Designing a nanobody against a pentapeptide-repeat protein

The target is a putative pentapeptide-repeat-containing domain protein from Nostocales: MTALELLQRYAAGERRFIEVDLSGINLSGANLSEIDLCRCNLRNINLSGANLLGGSLMGSDLSGANLSKANLESVAMQGTNLENATLLGARTIETEFAGAFFRNTTTEEGDIVQGSEYFD

The starting nanobody, numbered sequentially along its chain, is: DVQLVESGGGLVQAGGSLRLSCAASGFTIEDYRTYWGRQAPGKGREWVSGINRGSASTAYASSVKGRFTISRDNAKNTLYLQMNNLKPEDTALYYCARGGGSTKIDDAYWGQGTQVTVSS

A model of the two together, with the target as the first chain:
């Protein structure tokens, strides 16, 4: 799915984009509040500065994703793969990280998680 | 008061199936994200599966994908976990939780759990 197609469907009121391949697309700065991207391929996606408030990425592959400065407040991140992703400057208030996989992941504070671990 | 009560655990042989139930009271289950977690003896908690509020989008830990199915019956205010092709490594205390709190899987609204024991 292209960024244009996703944004057009979202503007039309669609919120559920389940098991969709969005790898490598650019959604920087997009307003995607309440979007449901469960079990999506989000590898290398650019979501920098995007508003994802109250959405869900549950079970998605976010390896290599750019989430810098994204609004992740109240976002479900359970079961995500965050290997090589960056969250630098993201808003992570009440973000639900249970089961998210961290390896070489840049945190919202700029620390890099070395090695492999699941967030508990 | 919010309450979550798990049931349906037991002893089962490898390859078998069980269906777990989580009866919710004090809140409307479809208004919240809810999860199944498990804890094996001497190990930390593991997120197993989650279901989003409203629409029934779902996600699974890689260790259970294709074998476990989460579902919700809104009329009964009840969350389910169908567990098929059970393995000895699935042996754990299984619990449900309500998300949408201020933190990770340790939200204040956990059930006491139901034991699942899978014999080889």
């Amino acid at each position: 799915m292209t960024a244009l197609e996703l944004l057009q469907r979202y503007a039309a009121g669609e919120r559920r984009f389940i098991e969709v391949d969005l790898s490598g697309i650019n959604l920087s700065g997009a307003n995607l509040s309440e979007i449901d991207l469960c079990r999506c391929n989000l590898r290398n996606i650019n979501l920098s500065g995007a508003n994802l408030l109250g959405g869900s990425l549950m079970g998605s592959d976010l390896s290599g994703a750019n989430l810098s400065k994204a609004n992740l407040e109240s976002v479900a991140m359970q079961g995500t793969n965050l290997e090589n992703a960056t969250l630098l400057g993201a808003r992570t208030i009440e973000t639900e990280f249970a089961g998210a996989f961290f390896r070489n992941t840049t945190t919202e504070e700029g620390d890099i998680v070395q090695g492999s671990e699941y967030f508990d | 008061d919010v309450q979550l009560v798990e049931s349906g655990g037991g002893l089962v042989q490898a390859g078998g199936s069980l269906r777990l139930s989580c009866a919710a009271s004090g809140f409307t289950i479809e208004d919240y994200r809810t999860y199944w977690g498990r804890q094996a003896p001497g190990k930390g908690r593991e997120w197993v599966s989650g279901i989003n509020r409203g629409s029934a989008s779902t996600a699974y830990a890689s260790s259970v994908k294709g074998r476990f199915t989460i579902s919700r019956d809104n009329a009964k205010n009840t969350l389910y976990l169908q567990m098929n092709n059970l393995k000895p490594e699935d042996t754990a205390l299984y619990y449900c939780a309500r998300g949408g709190g201020s933190t990770k899987i340790d939200d204040a609204y956990w059930g006491q759990g139901t034991q699942v024991t899978v014999s080889s």

All structures and binding effects here are computed rather than measured, and may be mistaken.

The first design is N52->I/K104->R. Binder N52, in CDR2, hydrogen-bonds to target S56, while K104 in CDR3 has no steady partner. By the model's reckoning, the variant is a far weaker binder than the starting nanobody, which remains the current lead. It cannot be placed reliably on the target. Branched isoleucine may fit poorly at 52, though the substitutions are not tested separately.

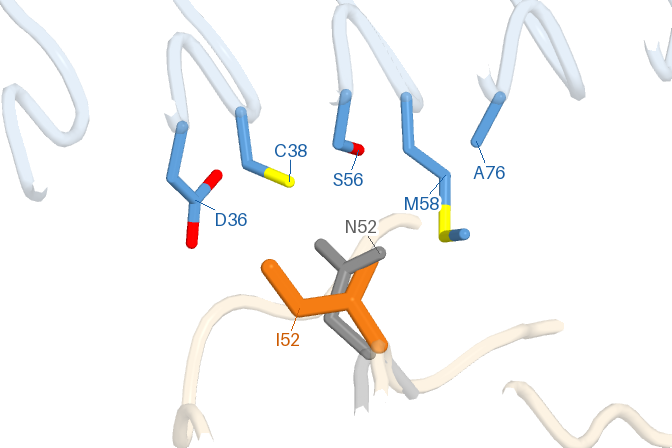
N52->I overlaid on the earlier pose near target D36, S56 and M58, with the old side chain gray, the new one orange and target residues blue. The close-ups each come from a single predicted structure, whose polar contacts are dashed; the text counts only contacts that most of the models share.

Next comes R33->H/K104->R. Binder R33, in CDR1, hydrogen-bonds to the backbone of target G54, G55 and S74, rests on A76 and forms a salt bridge with E96. The pair is likely beneficial for predicted binding, and becomes the current lead. H33 bonds to the backbone of target S74 and A76, while R104 finds no steady partner. Binder Y35 gains packing against target E96 and A98, and framework W47 gains a hydrogen bond to target Q78. The shorter histidine may let these neighbors settle closer.

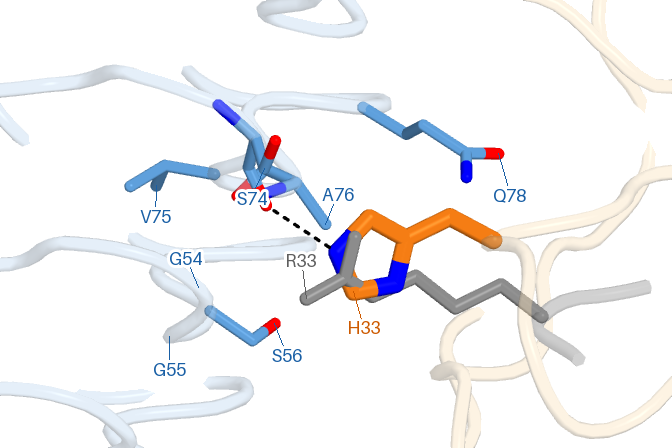
R33->H beside target S74, A76 and Q78.

N52->Y/S55->A/S57->N/A59->Y reworks CDR2. Binder N52, S55 and S57 all hydrogen-bond to target D36, and binder A59 lies against target M58. The model suggests this set may render the binder far less potent than the current lead. No dependable pose emerges, perhaps because larger side chains crowd a closely fitted surface.

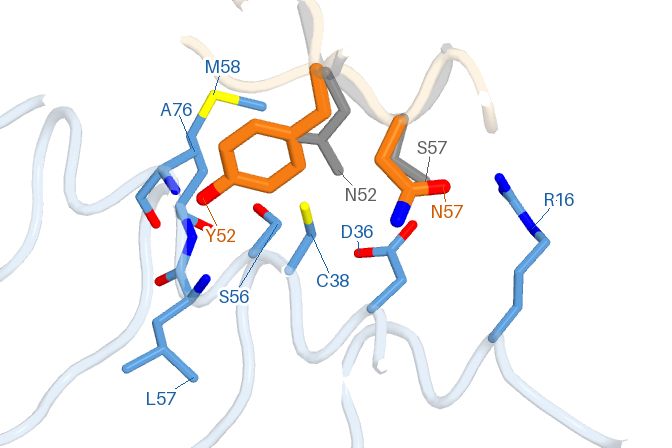
N52->Y/S57->N overlaid on the earlier pose near target D36, C38 and S56.

H33->Q/Y35->G/N52->H/R53->K replaces the CDR1 rings lying on target A76 and Q78, the asparagine bonded to target D36 and S56, and the arginine paired with target E34. The predicted binding outlook is negative relative to the current lead. The pose shifts: Q33 keeps a bond to target S74 and H52 leans on target G55 and S56, but G35 loses contact, K53 makes no salt bridge, and W47 loses its bond to target Q78. These losses probably outweigh new packing by binder T103 on target F97 and F102.

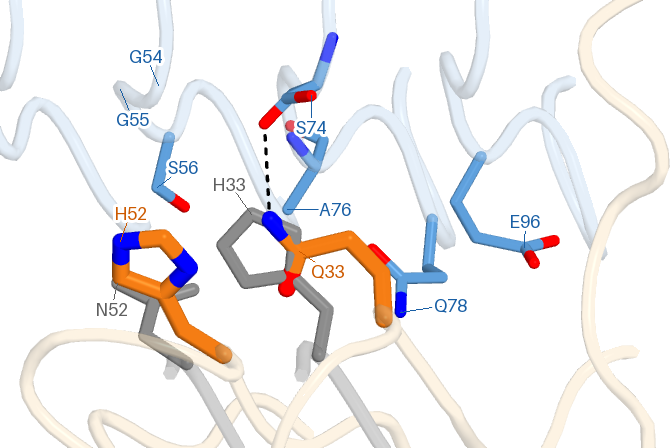
H33->Q/N52->H among target G55, S56, S74 and A76.

In H33->Y/R53->N/G99->Y/G101->R, binder H33 and R53 change again, along with CDR3 glycines that graze target E96 and E94. Given these substitutions, the model expects binding far below that of the current lead. With no trustworthy pose, crowding by the tyrosines and loss of the salt bridge are only candidate causes.

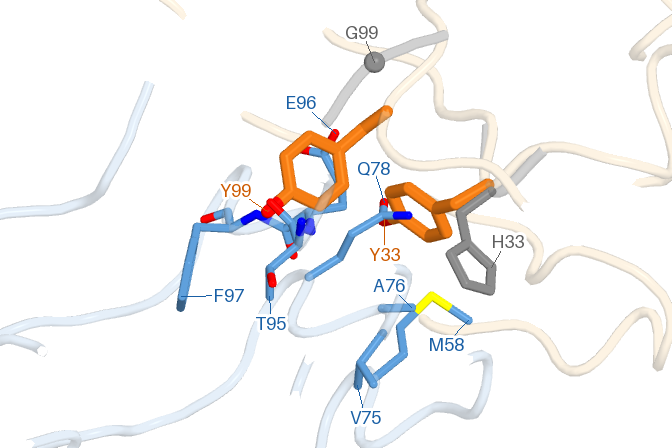
H33->Y/G99->Y overlaid on the earlier pose near target A76, Q78 and E96.

Now consider Y35->G/S55->D/G99->K/S102->R. Binder Y35 covers target Q78, E96 and A98, binder S55 bonds to target D36, and the two CDR3 residues make only glancing contact. The variant is reckoned a far weaker binder than the current lead by the model. Its placement is uncertain, but removing the ring plausibly leaves a gap, and D55 may repel target D36.

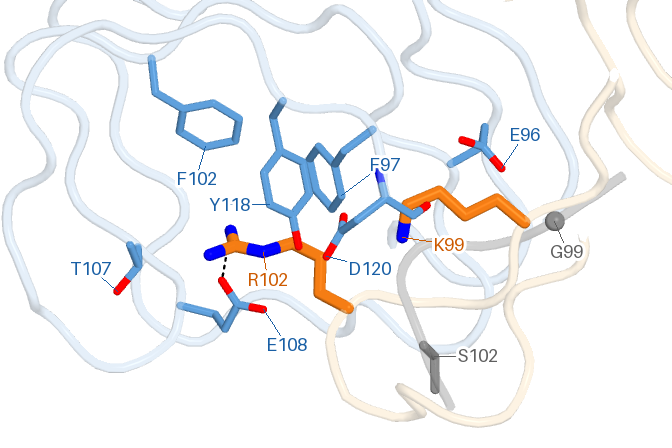
G99->K/S102->R with target E96, F97 and E108.

H33->Y/N52->Y/S102->G/A108->Y alters the binder's partners for target S74 and S56, plus S102, which brushes target E94 and T95, and the unengaged binder A108. The set is predicted to be strongly detrimental to binding relative to the current lead. No clear binding mode appears; tyrosine may be too large at 33, 52 or both.

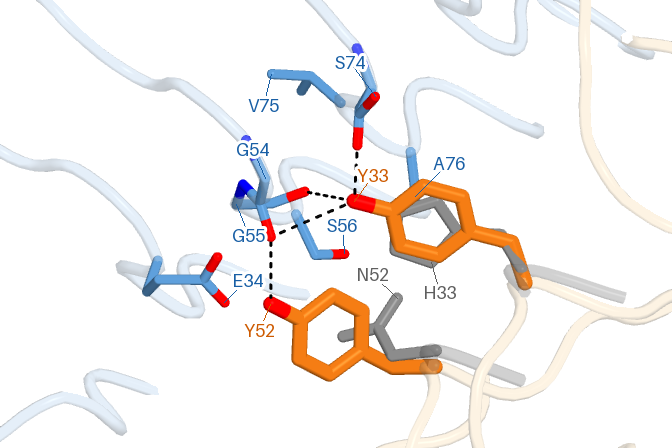
H33->Y/N52->Y with target G54, S56, S74 and A76.

N52->Y/S57->V is confined to CDR2. Both old residues bond to target D36, and binder S57 also contacts target R16 and C38. This pair may render the binder far less potent than the current lead, according to the prediction. The complex is left unresolved, and added bulk with lost hydrogen bonding around the aspartate is a reasonable explanation.

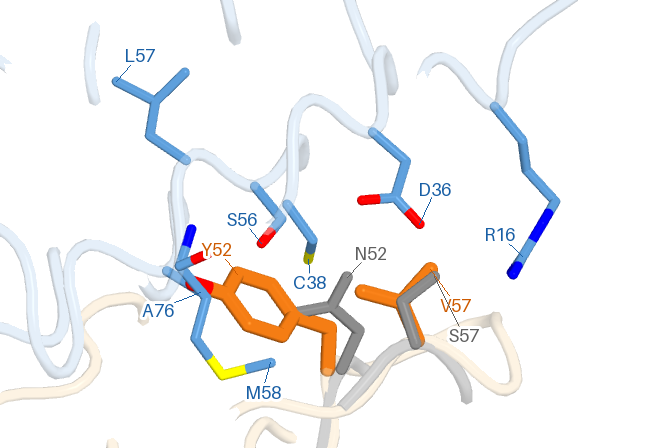
N52->Y/S57->V overlaid on the earlier pose near target R16, D36 and C38.

R53->Q/A59->E/G100->Y/S102->Y changes the partners of target E34 and M58, a glycine whose backbone bonds to target E96, and the lightly engaged binder S102. Against the current lead, the computed binding outlook is strongly negative. The model settles on no pose. Glutamine cannot keep the salt bridge, and a charged glutamate may sit badly against the nonpolar methionine.

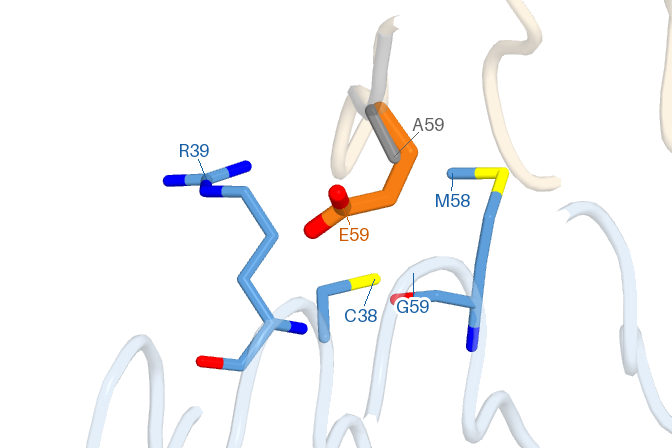
A59->E overlaid on the earlier pose near target R39 and M58.

S102->Y/R104->E stays within CDR3, where the serine skims target E94 and T95 and the arginine has no steady partner. Given this pair, the model expects essentially unaltered binding, and the current lead is kept. Y102 rests against target F97 and F119, while E104 stays free. The new aromatic contact may add little, or be offset by the charge reversal near an acidic surface.

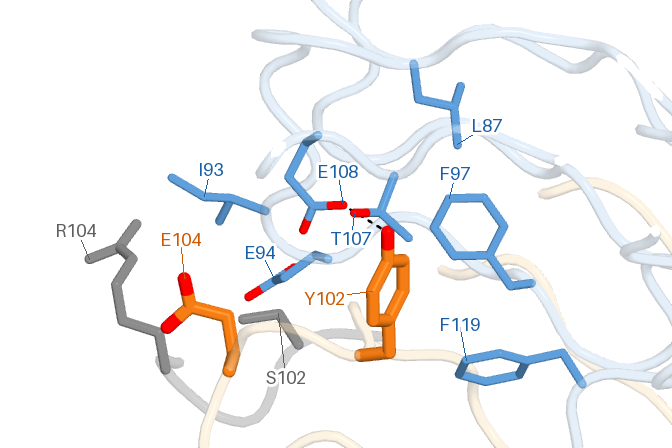
S102->Y/R104->E near target F97, E108 and F119.

In G50->W/S102->N, the CDR2 glycine lightly touches target M58 and Q78, and the serine lies by target E94. By the model's reckoning, this variant binds far more weakly than the current lead. Its pose is unreliable, probably because tryptophan needs room that position 50 lacks, although N102 could contribute.

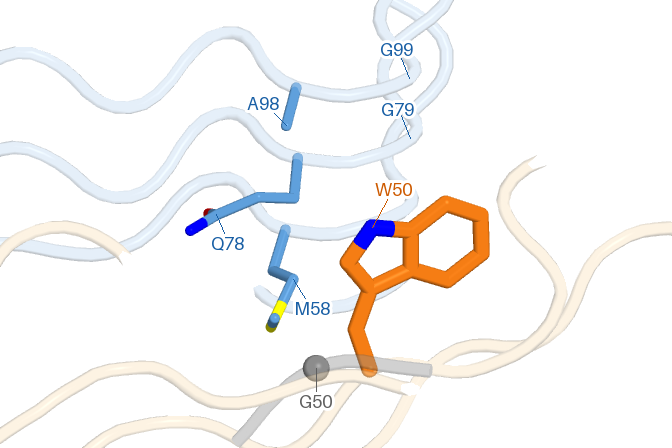
G50->W with target M58, Q78 and A98.

I51->W/G100->R/G101->R/I105->Y enlarges four binder residues. I51 grazes target M58, the G100 backbone bonds to target E96, and the other two brush target E94. The set is likely detrimental to modelled binding relative to the current lead. R100 keeps the backbone bond and reaches target F119, and R101 lies against target E94, but neither forms a salt bridge. The new rings add no contact, and the loss of W47's bond to target Q78 may tip the balance.

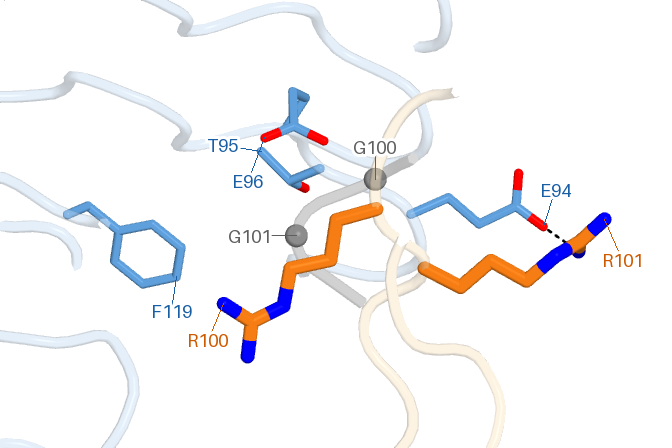
G100->R/G101->R near target E94, E96 and F119, with the old binder overlaid on the new pose.

T34->V/R104->L replaces a CDR1 threonine just touching target Q78 and the free CDR3 arginine. The prediction is that this may leave the binder less potent than the current lead. L104 meets target I93 and bonds through its backbone to target E94. However, binder Y35 loses its packing on target E96 and W47 its bond to target Q78, suggesting that the central contacts matter more.

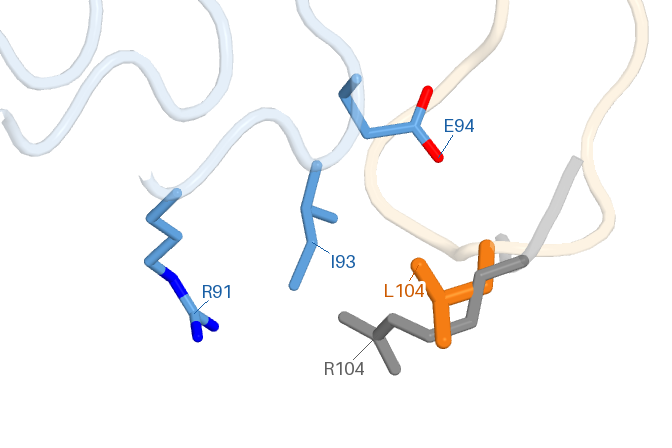
R104->L beside target R91, I93 and E94.

S102->G/A108->R changes the serine near target E94 and T95 and a CDR3 alanine with no lasting contact. The predicted binding outlook is positive, and this design becomes the current lead. R108 forms a salt bridge with target E96 and bonds to the backbone of target D120, while G102 only skims the surface. A long, positive side chain appears to suit this acidic patch, though the glycine may also help.

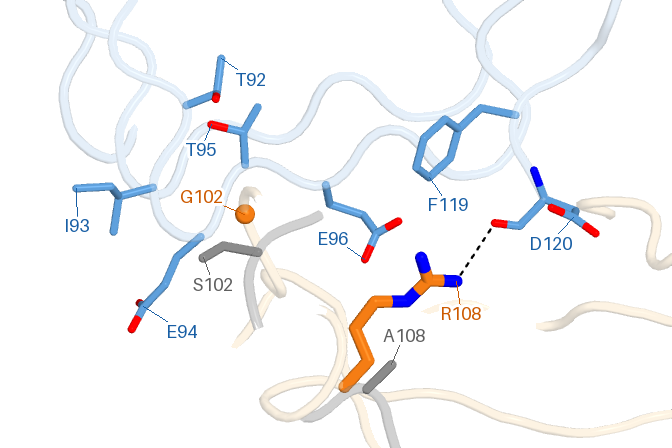
S102->G/A108->R near target T95, E96 and D120.

In G54->Y/T103->G, binder G54 in CDR2 has no steady partner, and binder T103 rests on target E108. Given this pair, the model expects diminished binding compared with the current lead. Y54 gains nothing and G103 merely grazes target T95. Binder Y35 loses its packing on target Q78, and W47 its bond to the same residue, which may explain the decline.

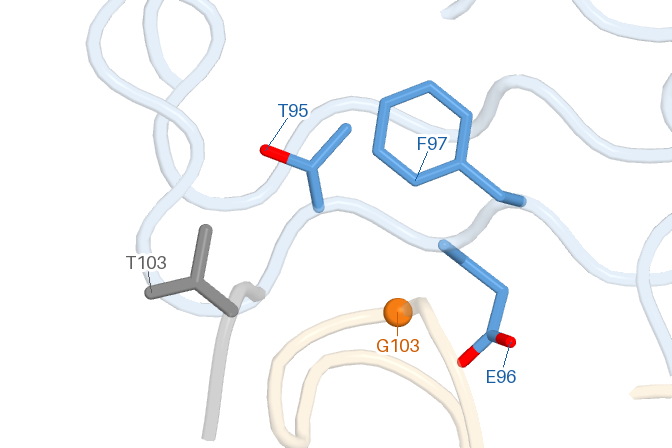
T103->G near target T95, E96 and F97, with the old binder overlaid on the new pose.

E30->G/N52->A/G101->T/T103->G spans all three binder loops. E30 is unengaged, N52 bonds to target D36 and S56, binder G101 grazes target E94 and T95, and binder T103 rests on target E108. By the model's reckoning, the variant is a stronger binder than the current lead, and replaces it. The new residues touch the target lightly at most, and binder R53 and S57 lose their bonds to target G54 and R16. In exchange, H33 meets target E96, and the backbones of binder T34 and G102 bond to target Q78 and E94, respectively. Smaller side chains may permit a closer fit, but no single substitution can be credited.

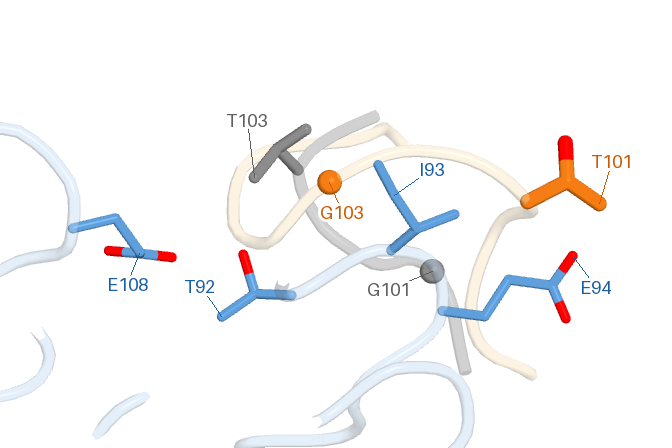
G101->T/T103->G near target T92, I93, E94 and E108.

This last design is the best overall, with predicted binding far better than the start. It carries E30->G/R33->H/N52->A/G101->T/S102->G/T103->G/K104->R/A108->R: DVQLVESGGGLVQAGGSLRLSCAASGFTIGDYHTYWGRQAPGKGREWVSGIARGSASTAYASSVKGRFTISRDNAKNTLYLQMNNLKPEDTALYYCARGGTGGRIDDRYWGQGTQVTVSS

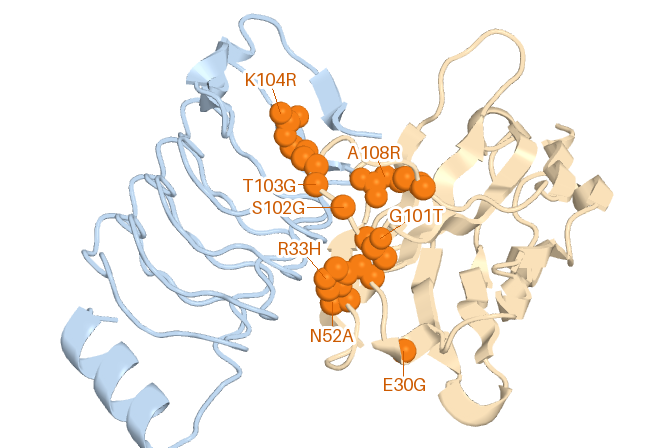
The final complex, with the target pale blue, the binder pale orange and side chains that differ from the start as orange spheres.

The predictions favor a core of ring side chains: binder H33 against target S74 to A76, and binder Y35 and W47 over target Q78 and A98. The hydrogen bond from W47 to target Q78 is worth preserving, since it disappears in every design that keeps a clear pose yet falls behind the lead. In CDR2, they favor small residues at 50, 52 and 59 near target M58, serine at 57 for target D36, and arginine at 53 for target E34. Because the best design has alanine at 52, size seems to matter more there than hydrogen bonding.

In CDR3, the predictions favor glycines at 102 and 103 within the final combination, and arginines placed to reach acidic partners. Binder R108 pairs with target E96. Binder R104, unengaged when introduced, ends up paired with target E108 and lying against target F97, T107 and F119. The changes to avoid, all judged from combined substitutions, are bulk at binder 50 or 52, tyrosine at 33, removal of Y35 or R53, and new peripheral contacts that come at the expense of those around target Q78.